Engineer: A surface of loops and helices, with polar groups lying beside hydrophobic ones, poses a chemical problem: a binder has to cover the greasy parts without stranding polar atoms away from water. The target here is a methylated-DNA-[protein]-cysteine S-methyltransferase DNA binding domain-containing protein from Gammaproteobacteria, and the design is a 74-residue minibinder that meets it with two helices.

Target sequence: MSDTSPNHLQTDARQRLYTALAGIPAGYVISYGQLAALAGFTRRARWAGQVLKHLPADTRLPWHRVVNAQGKISLPPGPAAERQKALLEAEGVMVSDSLRINLRQYAWIPPLSDG

Starting binder sequence: MSIAEKLEAIMDEMDRKHIKLRKEYARLMKAKAKAEKEGSARAAEIQAKLDEIDKKIRKLNRIFWKAFQLSQQQ

Analyst: All the structures and binding outcomes we discuss are computed predictions, not measurements. Each mutant is compared with the reference, meaning the best design so far, which at first is the starting binder.

Engineer: What happens with Ile19 to Leu, in the binder's first helix?

Analyst: The mutant is predicted to bind far worse. Ile19 rests against the target's Ala26 and Glu91, whereas with leucine the model finds no reliable placement for the binder. The two side chains are equal in size but branch at different carbons, which suggests that shape matters here. Isoleucine stays.

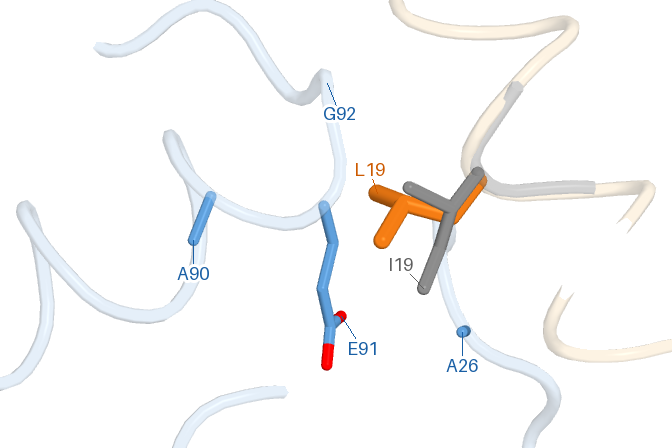
Binder Ile19 (gray) to Leu (orange), with the mutant laid onto the reference pose beside target Ala26, Ala90, Glu91 and Gly92 (blue). Each close-up shows one of several predicted models, with close polar atoms joined by dashes; a bond that most other predictions lack is treated as absent in the text.

Engineer: And its neighbour, His18 to Arg?

Analyst: The modelled interaction gets much stronger. Histidine only grazes the target's Pro25, Ala26 and Tyr28, while arginine hydrogen-bonds to the Ala26 backbone and lies against Tyr28. Its longer, flexible side chain probably brings a donor within reach of that loop. The gain comes even though binder Arg22 stops packing against target Gly27 and binder Lys23 loses its bond to the target's Ala90 backbone. This mutant becomes the reference.

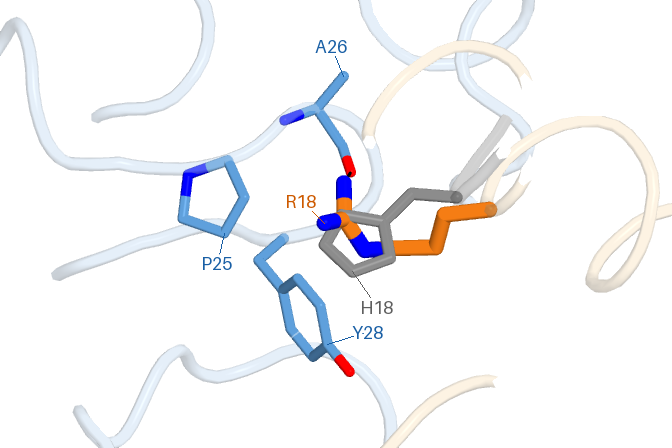
Binder His18 to Arg, shown with target Pro25, Ala26 and Tyr28.

Engineer: In the second helix, how does Asn61 to Ala fare?

Analyst: It is a better predicted binder and is carried forward. Alanine gives up asparagine's hydrogen bond to target Tyr28 but still touches that ring and Trp108. Binder Arg22 also loses its bond and packing with Tyr28, settling against target Gly27 and Gly92, and binder Lys23 regains its backbone bond. A small nonpolar residue may fit these aromatics better and let the helices seat differently.

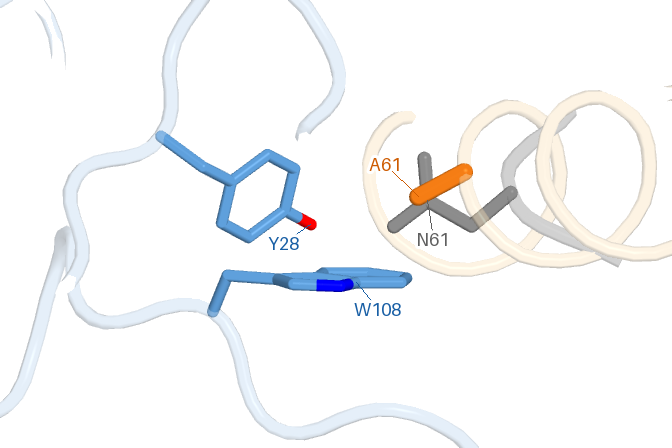
Binder Asn61 to Ala, beside target Tyr28 and Trp108.

Engineer: What about Ile57 to Tyr, a turn earlier in that helix?

Analyst: By the model, it is far less likely to bind. Ile57 just brushes target Tyr28, and the tyrosine mutant yields no trustworthy complex. There may be no room for a large ring, though so light a contact does not establish the cause. The reference keeps isoleucine.

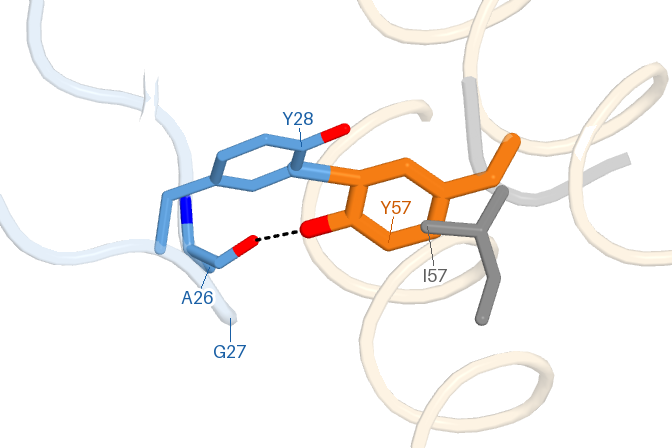
Binder Ile57 to Tyr, near target Ala26, Gly27 and Tyr28.

Engineer: Back in the first helix, what does Asp15 to Val do?

Analyst: That mutation is expected to hurt badly, so it is dropped. Asp15 touches target Ala26 and hydrogen-bonds to its backbone; with valine, the binder's position becomes uncertain. Valine's side chain cannot make that bond and is also less comfortable in a helix, and either could contribute.

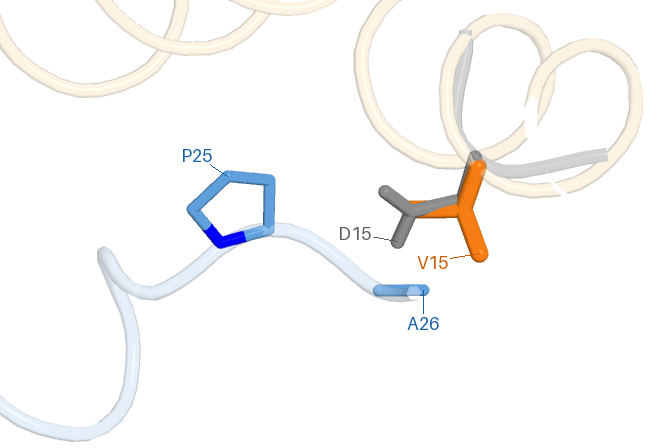
Binder Asp15 to Val, overlaid on the reference pose next to target Pro25 and Ala26.

Engineer: How about Phe64 to Lys, in the second helix?

Analyst: It is a much poorer predicted binder. Phe64 covers the target's Gly23, Ile24 and Pro25. Lysine still touches Gly23 and Pro25 and adds backbone hydrogen bonds to Ala22 and Ile24, but puts its positive charge near target Arg65. Binder Arg18 also loses contact with target Tyr28. Repulsion and the missing ring plausibly outweigh the new bonds. Phenylalanine stays.

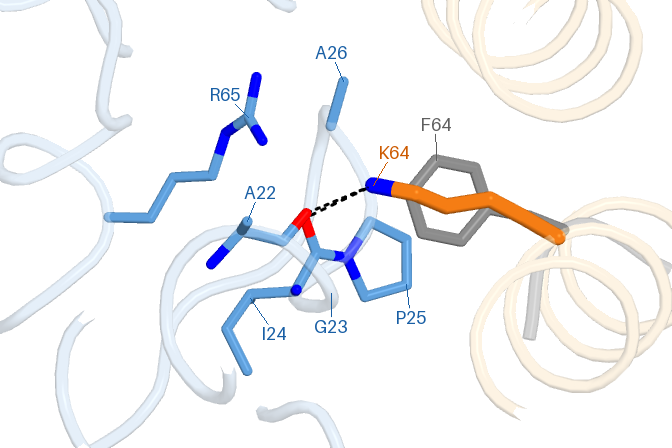
Binder Phe64 to Lys, with target Ala22 through Ala26 and target Arg65.

Engineer: What comes of Arg18 to Trp, in the first helix?

Analyst: The modelled interaction gets far weaker, and arginine is kept. Where arginine bonds to the target's Ala26 backbone and leans on Tyr28, tryptophan leaves the binder without a convincing docked arrangement. A rigid double ring presumably cannot follow arginine's path to the loop.

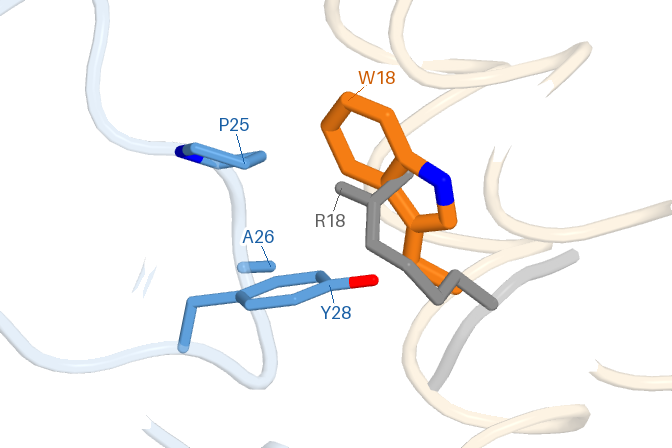
Binder Arg18 to Trp, alongside target Pro25, Ala26 and Tyr28.

Engineer: And Phe64 to Tyr?

Analyst: It is predicted to bind about as well as the reference, which stands. The ring still covers target Gly23, Ile24 and Pro25, and tyrosine adds a hydrogen bond to the Gly23 backbone, while binder Phe68 loses touch with target Ala22. The new bond may only repay the cost of taking a hydroxyl out of water.

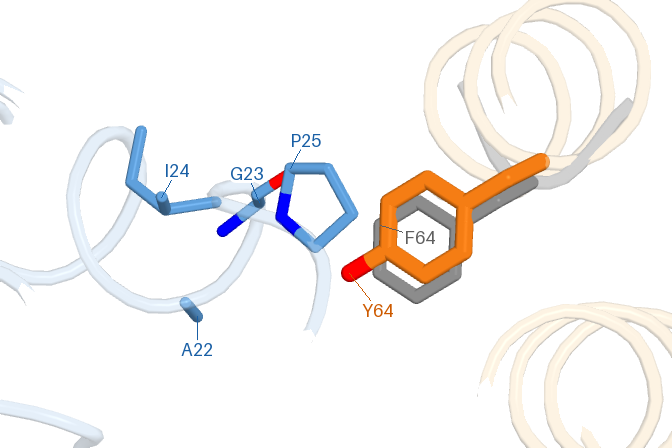
Binder Phe64 to Tyr, with target Ala22, Gly23, Ile24 and Pro25.

Engineer: Further along the first helix, what is the effect of Tyr25 to Glu?

Analyst: It is expected to help, and the mutant becomes the reference. Tyrosine hardly reaches target Gln105, whereas glutamate hydrogen-bonds to it, and binder Met29 comes to rest against the same glutamine. A carboxylate is a good acceptor for a side-chain amide, so this pairing probably secures a loose part of the interface.

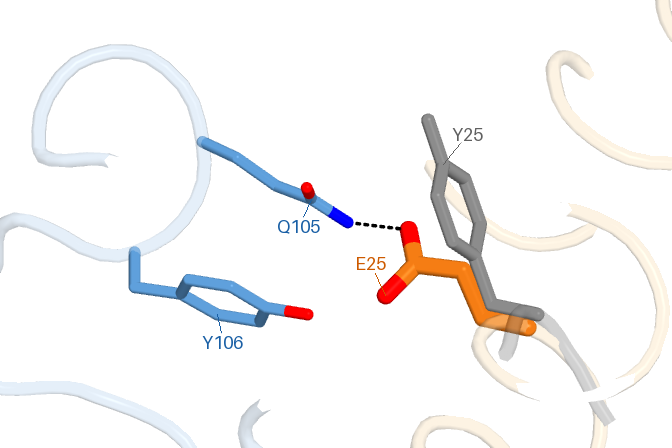
Binder Tyr25 to Glu, near target Gln105 and Tyr106.

Engineer: On that background, what does Phe64 to Trp give?

Analyst: Predicted binding is essentially unchanged. Tryptophan covers the same target stretch, Gly23 to Pro25, but binder Arg18, Ile57 and Phe68 lose their respective contacts with target Pro25, Tyr28 and Thr19. The larger ring seems to be accommodated without net benefit, and phenylalanine remains.

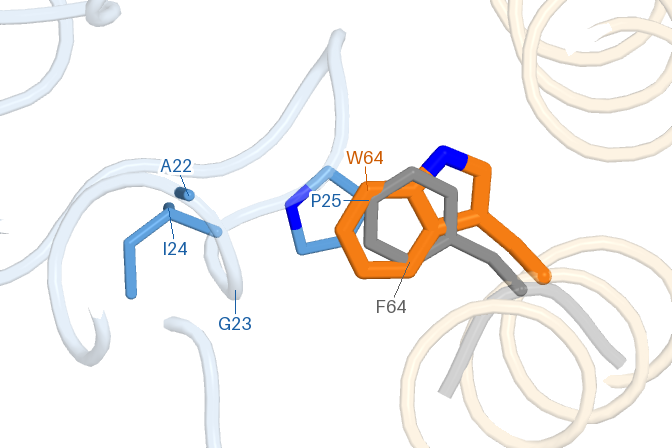
Binder Phe64 to Trp, beside target Ala22 through Pro25.

Engineer: What about Met29 to Arg, in the first helix?

Analyst: The mutant is about as likely to bind, by the model, and is not adopted. Methionine touches target Met94 and Gln105, while arginine keeps only Gln105. That suggests this particular contact with Met94 contributes little, or that arginine makes up for it in a way the contacts do not show.

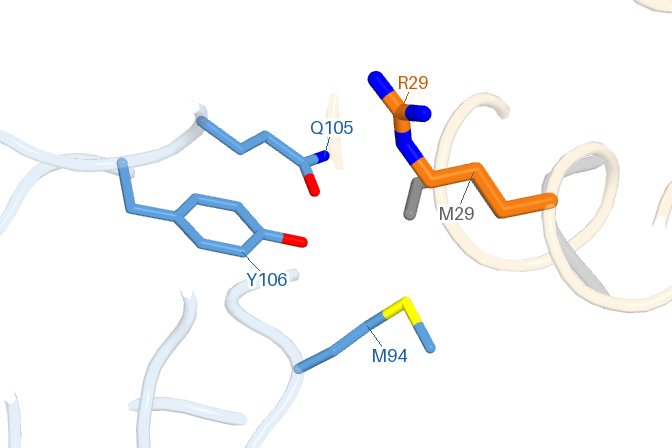
Binder Met29 to Arg, with target Met94, Gln105 and Tyr106.

Engineer: And Arg62 to Ile, in the second helix?

Analyst: The modelled interaction holds roughly steady. Arginine skims target Pro111, and isoleucine sits more fully against it. Binder Arg58 gains a bond to the target's Ile109 backbone, and binder Ala61 now meets target Pro25. Why these additions bring no advantage is unclear. The reference retains Arg62.

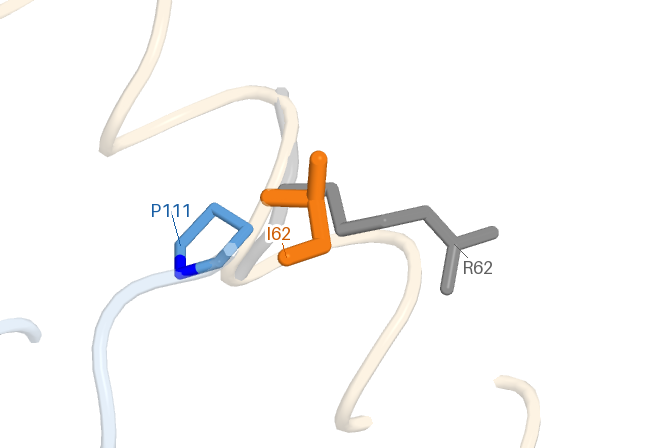
Binder Arg62 to Ile, next to target Pro111.

Engineer: How does Ile19 to Leu behave in the present reference?

Analyst: It is predicted to bind worse, so isoleucine stays. Of isoleucine's target partners, leucine keeps Glu91 but loses Ala26. Elsewhere, binder Arg18 leaves target Tyr28, binder Lys23 loses its bond to target Ala90, and the binder's own Ala26 parts from target Met94. Together with the earlier leucine mutant, this suggests that isoleucine's shape helps seat the whole first helix.

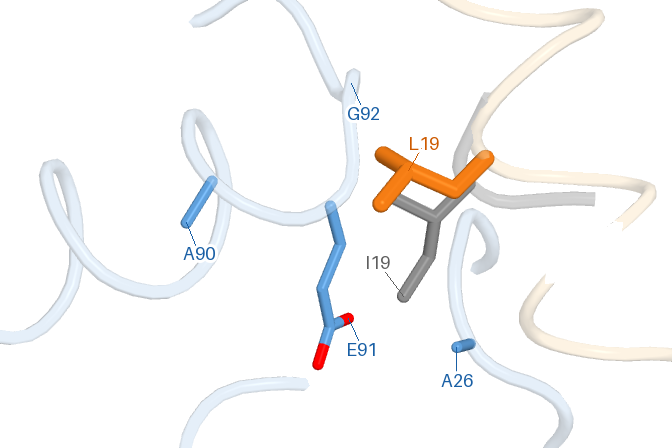
Binder Ile19 to Leu, among target Ala26, Ala90, Glu91 and Gly92.

Engineer: And Phe64 to Tyr, now that the binder carries Glu25?

Analyst: It is expected neither to help nor to hurt appreciably. Tyrosine preserves the ring's contacts and bonds to the backbone of target Ala22 and Gly23. Binder Trp65 picks up target Leu38, while binder Phe68 and Gln72 lose target Ala22 and Thr19, respectively. Gains and losses may simply cancel, and Phe64 is kept.

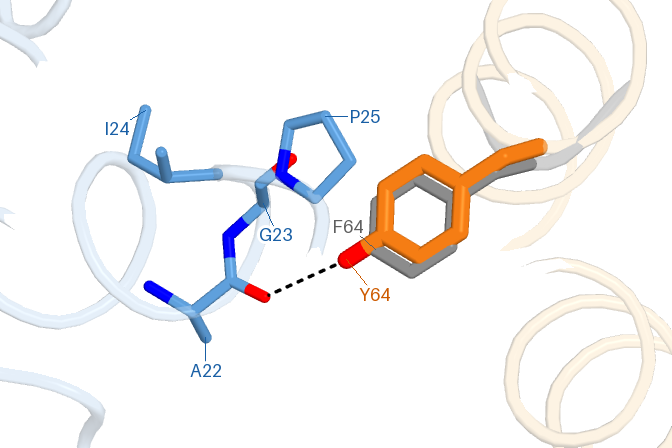
Binder Phe64 to Tyr, shown against target Ala22 through Pro25.

Engineer: What does Arg18 to Tyr do?

Analyst: It makes a far poorer predicted binder and is set aside. In this reference, arginine lies along target Pro25 and Tyr28 and bonds to the Ala26 backbone. Tyrosine touches Ala26 and Tyr28 but makes no such bond. Binder Ile57 and Ala61 both lose Tyr28, and binder Trp65 loses target Gly23, so the ring appears to disturb the second helix too.

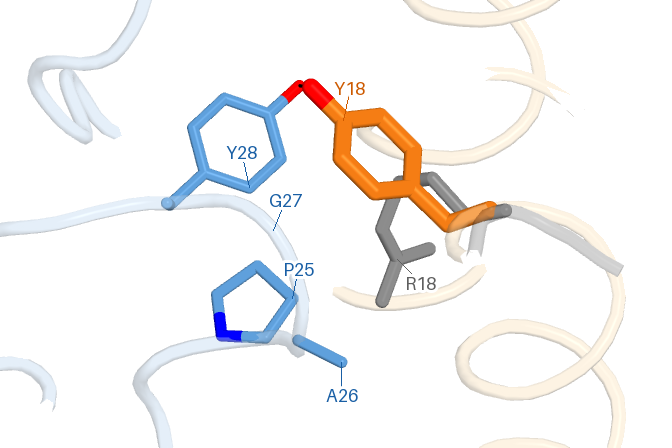
Binder Arg18 to Tyr, with target Pro25, Ala26, Gly27 and Tyr28.

Engineer: And Arg18 to Trp on this same reference?

Analyst: By the model, binding is again far less likely, and arginine stays. No dependable complex emerges to show what replaces arginine's backbone bond and packing. Histidine, tyrosine and tryptophan can all donate hydrogen bonds, so arginine's advantage probably lies in its reach, flexibility or charge.

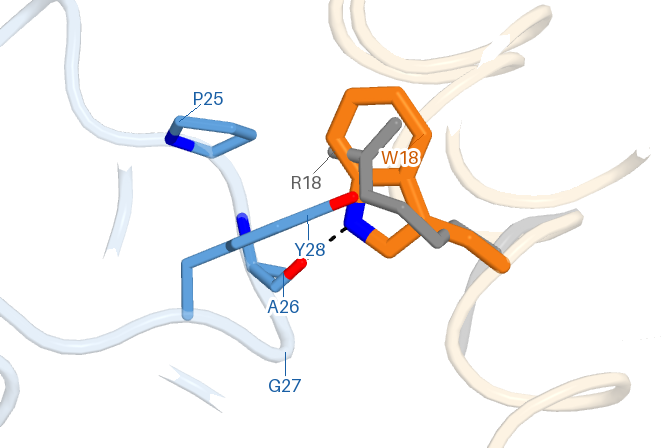
Binder Arg18 to Trp, beside target Pro25 through Tyr28.

Engineer: Which design ranks highest overall?

Analyst: The one combining His18 to Arg, Tyr25 to Glu and Asn61 to Ala. It is predicted to bind far better than the starting binder, and its interface is modelled with confidence.

Its sequence is: MSIAEKLEAIMDEMDRKRIKLRKEEARLMKAKAKAEKEGSARAAEIQAKLDEIDKKIRKLARIFWKAFQLSQQQ

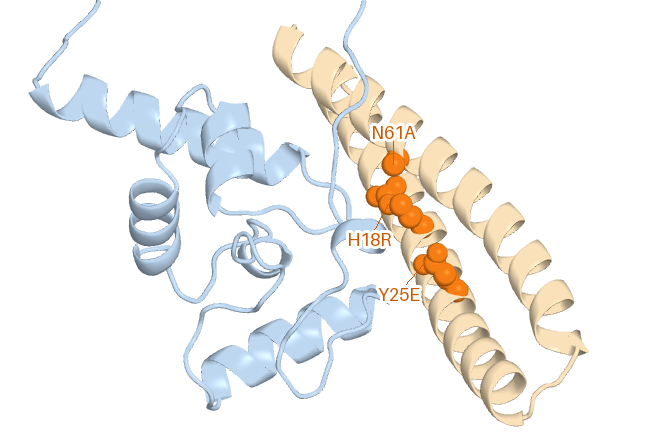
The whole final complex, with the target pale blue, the binder pale orange and the side chains that differ from the start as orange spheres.

Engineer: So what does this target want from a binder?

Analyst: In the first helix, the predictions favor side chains that hydrogen-bond to the target's backbone: binder Asp15 and Arg18 to target Ala26, binder Arg22 to target Gly27, and binder Lys23 to target Ala90. They also favor isoleucine at binder position 19, and glutamate at 25 to pair with target Gln105.

In the second helix, they favor nonpolar packing: compact Ala61 against target Tyr28 and Trp108, Ile57 beside that tyrosine, and an aromatic ring at 64 over target Gly23 to Pro25, where Phe, Tyr and Trp serve about equally. Binder Trp65 and Phe68 extend this surface, though their roles, like those of Arg22 and Lys23, rest on contacts alone. Binder positions 29 and 62 each tolerate the one alternative tried.

The predictions argue against rings at binder position 18, valine at 15, leucine at 19, tyrosine at 57 and lysine at 64, near the target's Arg65. They appear to reward an added hydrogen bond only when the side chain's shape and charge also suit its surroundings.